# Nanobody changes against an antibiotic biosynthesis monooxygenase

Target, antibiotic biosynthesis monooxygenase from Actinomycetes: MSIVLLVEYTPLEGKKDELLEALTSGAAAVHAEAGCEKYAFHSTKEKVYLIESWADKDALEAHANGEPIKALRAATQDLLAEQASITPLRPAPSGDPQKGTI

Starting nanobody, numbered sequentially along the chain: QVQLQESGGGLVQAGGSLRLSCAASGSLSDFLRMGWYRQAPGKQRELVAVIFVPFPQYADSVKGRFTISRDNAKNTVYLQMDSLRPEDTAVYYCNALDYDANLEDYWGQGTQVTVSS

The two are predicted to dock like this:
Amino acid sequence: MSIVLLVEYTPLEGKKDELLEALTSGAAAVHAEAGCEKYAFHSTKEKVYLIESWADKDALEAHANGEPIKALRAATQDLLAEQASITPLRPAPSGDPQKGTI
Amino acid sequence: QVQLQESGGGLVQAGGSLRLSCAASGSLSDFLRMGWYRQAPGKQRELVAVIFVPFPQYADSVKGRFTISRDNAKNTVYLQMDSLRPEDTAVYYCNALDYDANLEDYWGQGTQVTVSS
């Protein structure tokens, strides 16, 4: 069963665009990981958000210990005001399968 | 059924240290997130520290003073609490969130931490 996470990044003052650039530059490497179903960045004026979906716990564990996320953390640690906040989410599929599921 | 057993609570003077332990039945690899919450009298239960495989997250009020860690071989999660303050006084609960479809939370019975000034 898919594991969905909502990640909230809080950039240092004035660093949001740089943070978003650094985070998105690593996306292709994450998309290539086995079991990556979604890995998509969004932002507000103040913050950056990531919605990710992994096929199962083995896929998520491999991602969490993988080189792509290690490189992203190294590239972004000095751009963040605080550690990223991670909220696990349960999918609630509805209506059209493609439009109502992430 | 997952069972969580806390230990290590007690009375300590401000500035002191305690180490909480949470032993889990089964493998720690079965959990998406494990961690510690606390509840002081008359307050809501609040997050203290959690570890998402393998990334720790901390409440702002404890950053730099508390450290969460896990030992997979012992199926145990630890909370090292240094530079304790009276406002850290609370019942501390171990929590585990499994990977299963319902995102079920499991809770320990709690261990009292009392920090005297």

All structures and outcomes here were predicted rather than measured, and real binding may differ.

## Step 1: glutamine in place of Phe55, tyrosine in place of Asn102

These nanobody changes were predicted to be deleterious, leaving the starting design as the current lead. Phe55 in CDR2 had rested against target Ala64, Ile69 and Arg73, while Asn102 in CDR3 only grazed target Arg90. The variant could not be placed reliably, perhaps because polar glutamine replaced a broad hydrophobic ring.

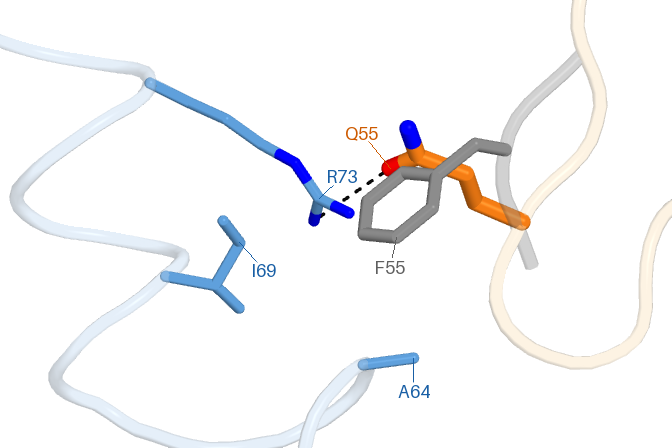
Glutamine in place of Phe55 near target Ala64, Ile69 and Arg73, with the old side chain gray, the new orange and the target blue. These views use one predicted model apiece and draw its polar contacts as dashes; the text counts only contacts that most of the models share.

## Step 2: arginine in place of Leu32, proline in place of Asp100

This pair ranked lower and was dropped. Leu32 in CDR1 had lain against target Ile3 and Pro88, a nonpolar patch that may not accept a charge. Asp100 in CDR3 had made little contact, but proline could have constrained the loop. No dependable pose emerged.

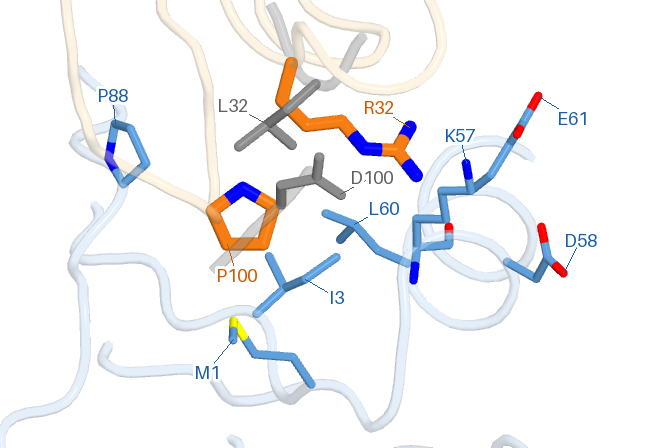
Arginine in place of Leu32 and proline in place of Asp100, with target Ile3, Lys57 and Pro88.

## Step 3: isoleucine in place of Phe52, lysine in place of Gln57

The modelled interface improved greatly, and this design became the current lead. Ile52 preserved the hydrophobic packing on target Ile86 and Pro88. Gln57 had hydrogen-bonded to the backbone of target Ala84; the binder's new Lys57 instead lay along target Gln83, bonding to its backbone and to Ser85. That fuller engagement may explain the gain, though neither CDR2 change was tested alone.

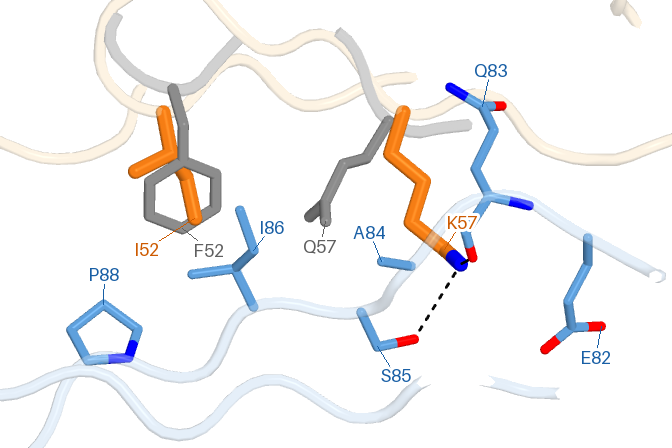
Isoleucine in place of Phe52 and lysine in place of Gln57, beside target Gln83, Ser85, Ile86 and Pro88.

## Step 4: serine in place of Phe55, serine in place of Asp100

A large predicted loss ruled this pair out. In the current lead, Phe55 covered target Ala64, Arg73 and Ile86, and Asp100 formed a salt bridge with target Lys57. Serine offered neither the bulk nor the charge, and the pose became uncertain.

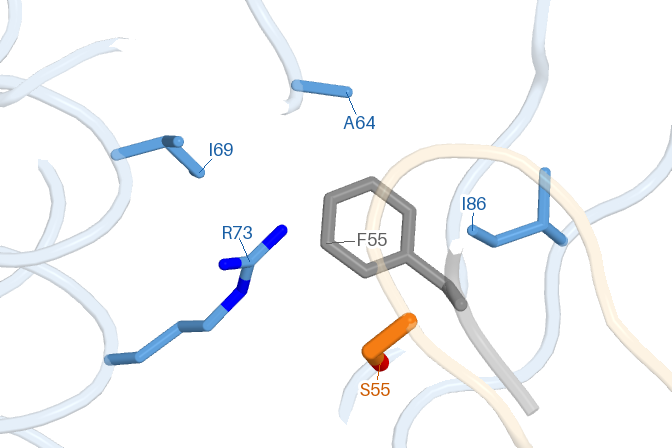
Serine in place of Phe55, near target Ala64, Arg73 and Ile86.

## Step 5: serine in place of Pro54, tyrosine in place of Phe55

Predicted to bind better, this variant became the current lead. Pro54 had leaned on target Ala64, whereas Ser54 hydrogen-bonded to target Asn65. Tyr55 kept the ring against target Arg73 and Ile86 and added a hydrogen bond to the Ala84 backbone. The new hydroxyls plausibly outweighed the packing lost on Ala64 and, from binder Ile52, on target Pro88.

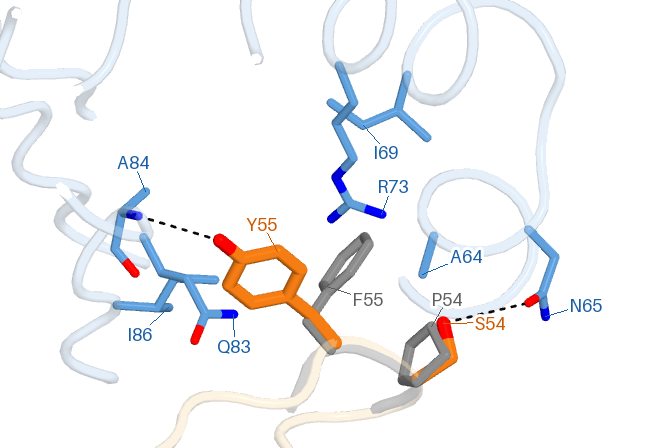
Serine in place of Pro54 and tyrosine in place of Phe55, among target Asn65, Arg73, Ala84 and Ile86.

## Step 6: threonine in place of Pro56, glutamate in place of Asp105

These changes were predicted to be beneficial and joined the current lead. Thr56 in CDR2 kept proline's backbone hydrogen bond to target Gln83, and CDR3 position 105 had no lasting target contact before or after. The contacts did not explain the gain.

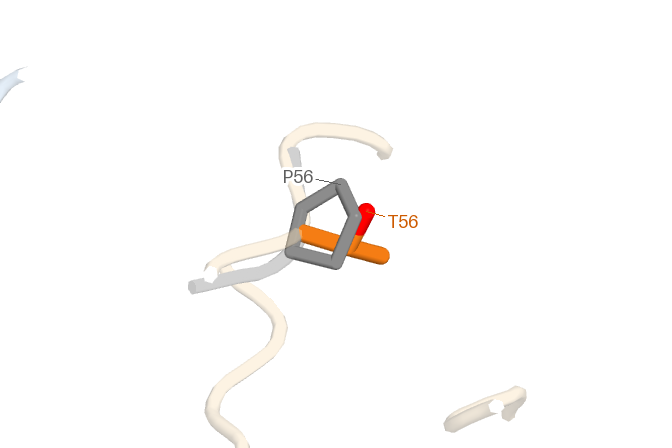
Threonine in place of Pro56, with no target residue near enough to draw.

## Step 7: valine in place of Ala101, tyrosine in place of Leu103

This CDR3 variant ranked far lower and was discarded. Position 101 still only brushed target Arg90, while Tyr103 extended leucine's packing from Arg90 to target Pro88 and Leu89. However, binder Tyr99 lost its hydrogen bonds to the backbone of target Ser2 and Val4, suggesting that added bulk disturbed the loop.

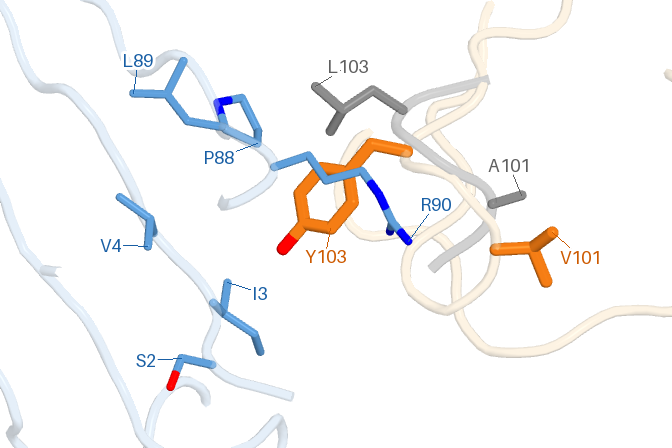
Valine in place of Ala101 and tyrosine in place of Leu103, near target Pro88, Leu89 and Arg90.

## Step 8: tyrosine in place of Lys57, serine in place of Asn102

The design was predicted to bind much worse and was not kept. No reliable pose was found. Since Asn102 had hardly met the target, losing the binder lysine's bonds to target Gln83 and Ser85 seemed the likelier cause.

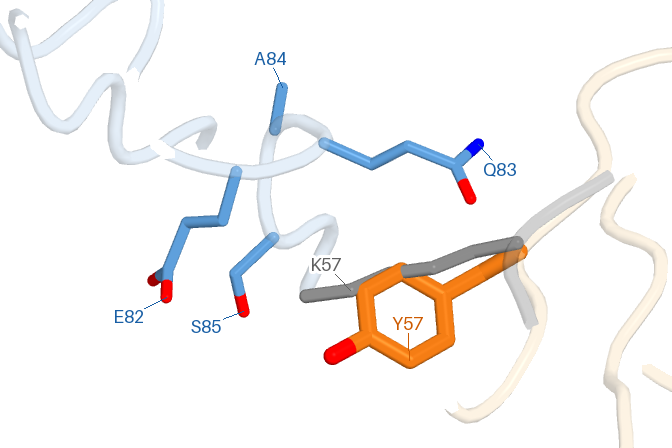
Tyrosine in place of binder Lys57, beside target residues Glu82 to Ser85.

## Step 9: alanine in place of Arg33, glutamate in place of Asp100

The modelled interface deteriorated sharply, so the current lead stood. Ala33 in CDR1 gave up a marginal contact with target Pro88. Glu100 retained the negative charge but lost the salt bridge to target Lys57, only skimming Met1 and Arg90. Side-chain length may therefore matter alongside charge.

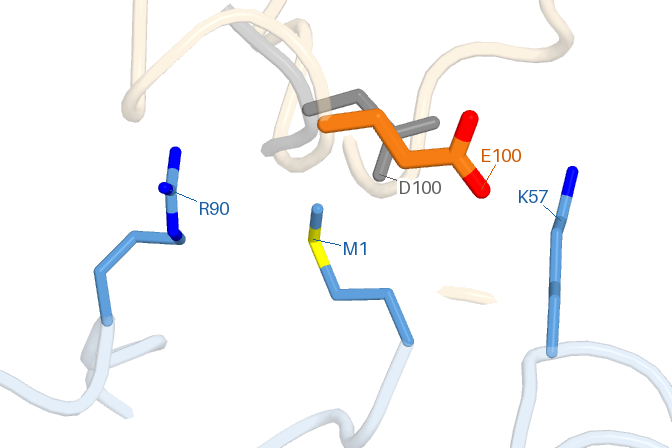
Glutamate in place of Asp100, with target Met1, Lys57 and Arg90.

## Step 10: tyrosine in place of Lys57, methionine in place of Leu103

This combination brought a large predicted loss and was set aside. Tyr57 still lay against target Gln83 but made none of lysine's hydrogen bonds. Met103 reached target Pro88 as well as Arg90, and binder Ile52 regained Pro88. Extra packing apparently could not replace the polar contacts.

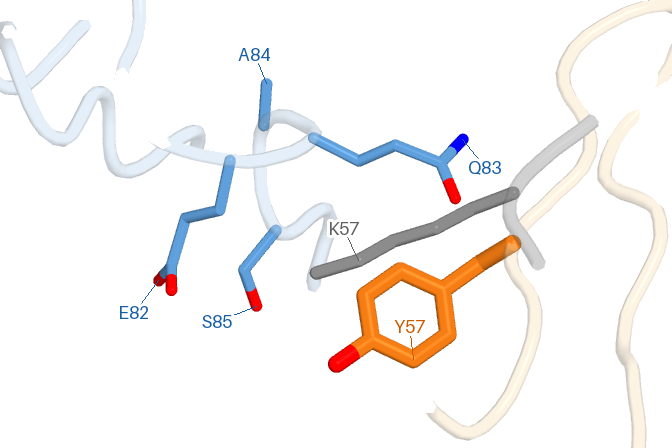
Tyrosine in place of binder Lys57, near target Gln83 and Ser85.

## Step 11: glutamine in place of Val53, isoleucine in place of Tyr99

Ranking far lower, this pair was dropped. Val53 in CDR2 had nestled against target Leu60, Glu61 and Ala64 on a helix. Tyr99 in CDR3 had hydrogen-bonded to the backbone of target Ser2, Val4 and Leu89 while packing on Ile3 and Pro88 through Arg90. Either replacement could have caused the uncertain pose that followed.

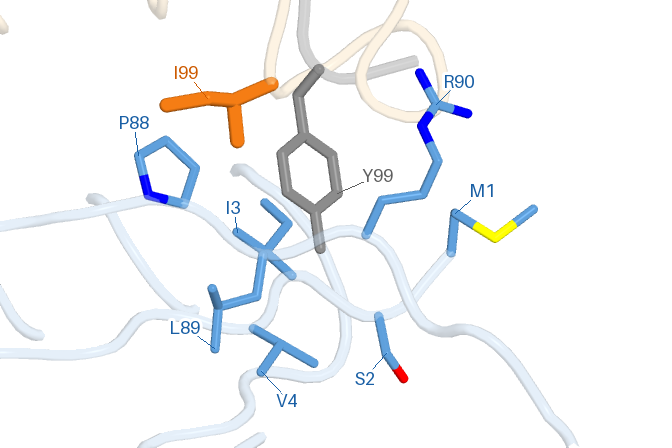
Isoleucine in place of Tyr99, amid target Ser2, Ile3, Val4 and Pro88 to Arg90.

## Step 12: asparagine in place of Tyr58, glycine in place of Tyr99

The changes were predicted to be strongly deleterious and were not adopted. Asn58 in CDR2 lost the backbone hydrogen bond to target Gln83, and Gly99, lacking a side chain, kept only a faint contact with target Ile3. Binder Ser54 and Asp100 also lost their partners, suggesting a wider shift.

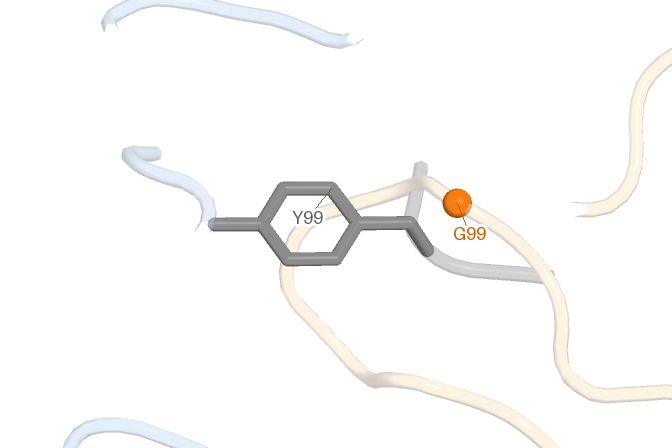
Glycine in place of Tyr99, with the old binder overlaid on the new pose and no target residue near enough to draw.

## Step 13: alanine in place of Asp30, phenylalanine in place of Tyr99

This variant was predicted to bind worse, and the current lead remained. Ala30 in CDR1 lost the backbone hydrogen bond to target Lys57. Phe99 packed on target Ile3 and Lys57 and kept its main-chain bond to Arg90, but the bonds to Ser2, Val4 and Leu89 vanished. The ring alone seemed insufficient, although Ala30 may have contributed.

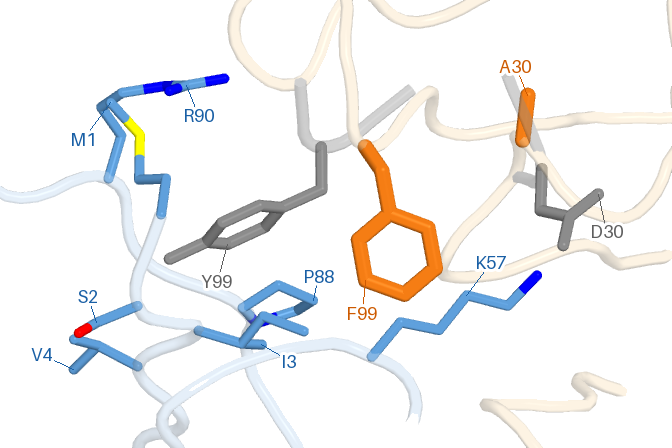
Alanine in place of Asp30 and phenylalanine in place of Tyr99, with target Ser2, Ile3, Val4, Lys57 and Arg90.

## Step 14: glutamine in place of Arg33, arginine in place of Lys57

A steep predicted loss excluded this pair. Position 33 remained marginal to target Pro88. Arg57 gained a salt bridge with target Glu82 and packed on Gln83 and Ser85, but no longer hydrogen-bonded to them. Positive charge alone may not reproduce lysine's fit.

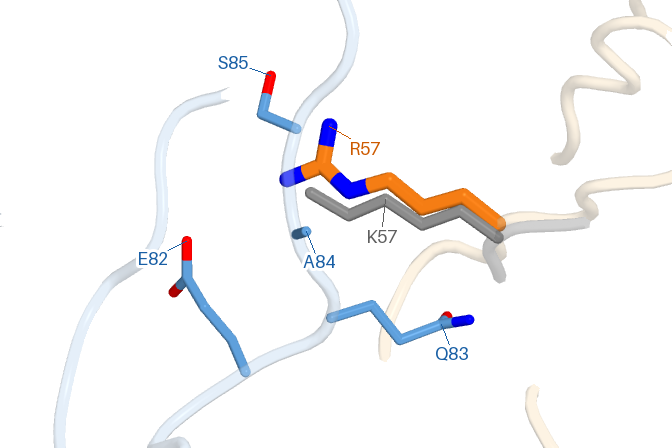
Arginine in place of binder Lys57, beside target Glu82, Gln83 and Ser85.

## Step 15: asparagine in place of Tyr58, lysine in place of Asn102

The modelled interface deteriorated markedly, and neither change was kept. Asn58 again lost the backbone bond to target Gln83, perhaps because the tyrosine had supported the local conformation. Lys102, like asparagine, scarcely reached target Arg90. Elsewhere, binder Tyr99 released target Ser2 and Val4, and binder Asp60 approached the like-charged target Glu82.

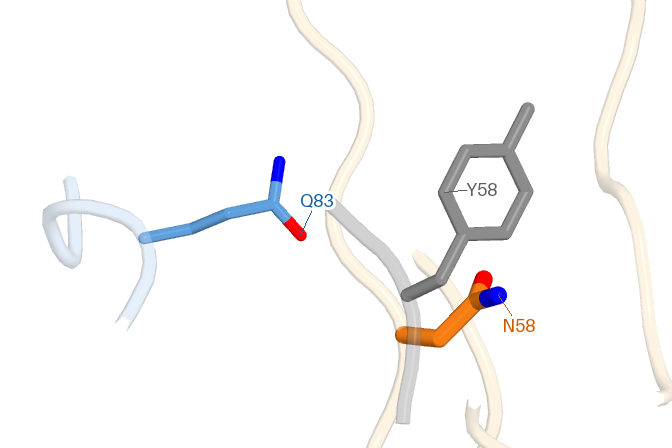
Asparagine in place of Tyr58, next to target Gln83.

## Step 16: asparagine in place of Asp100, tryptophan in place of Leu103

This design ranked far lower and was discarded. Neutral Asn100 lost the salt bridge to target Lys57. Trp103 spread across target Pro88, Leu89 and Arg90, while binder Tyr99 lost contact with Pro88 and its bond to Val4, possibly through crowding.

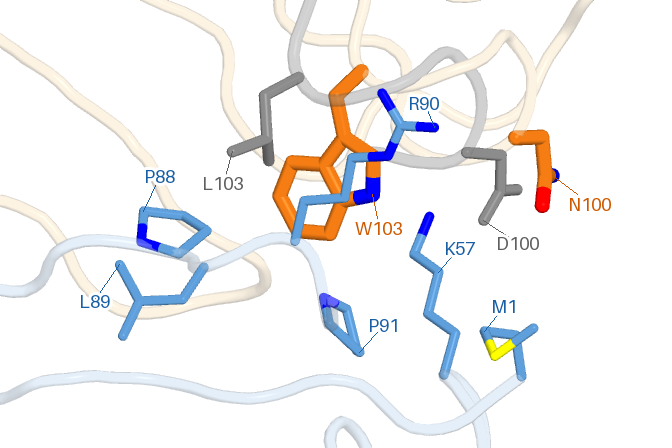
Asparagine in place of Asp100 and tryptophan in place of Leu103, with target Lys57, Pro88, Leu89 and Arg90.

## The final design

The best design came from step 6 and carried Ile52, Ser54, Tyr55, Thr56, Lys57 and Glu105. It ranked far higher than the start, with a confidently predicted interface.

Final sequence: QVQLQESGGGLVQAGGSLRLSCAASGSLSDFLRMGWYRQAPGKQRELVAVIIVSYTKYADSVKGRFTISRDNAKNTVYLQMDSLRPEDTAVYYCNALDYDANLEEYWGQGTQVTVSS

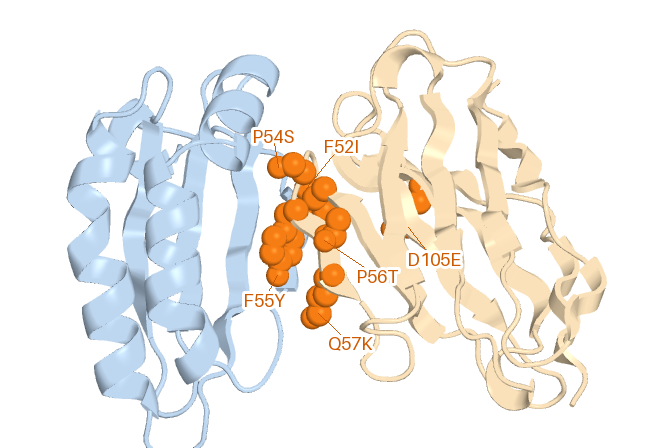
The final complex, with the target pale blue, the binder pale orange and side chains that differ from the start as orange spheres.

## What the predictions favored

Because changes came in pairs, preferences at single positions remained inferences. In CDR2, the predictions favored hydrophobic Ile52 and Val53 against target Ile86 and the Leu60 to Ala64 helix, a small hydroxyl at 54 for target Asn65, and tyrosine at 55 against target Arg73 and Ile86. Binder Lys57 suited target Gln83 and Ser85, flanked by backbone bonds from Thr56 and Tyr58.

In CDR3, they favored Tyr99 for both packing and hydrogen bonding, and short, acidic Asp100 opposite target Lys57. Leucines at binder positions 32, 97 and 103 covered target Pro88 and Arg90.

The predictions argued against nonaromatic polar residues at 55, arginine at 32, tyrosine or arginine at 57, larger residues at 103, and replacing Tyr58, Tyr99 or Asp100. Added packing did not pay off where established hydrogen bonds were lost.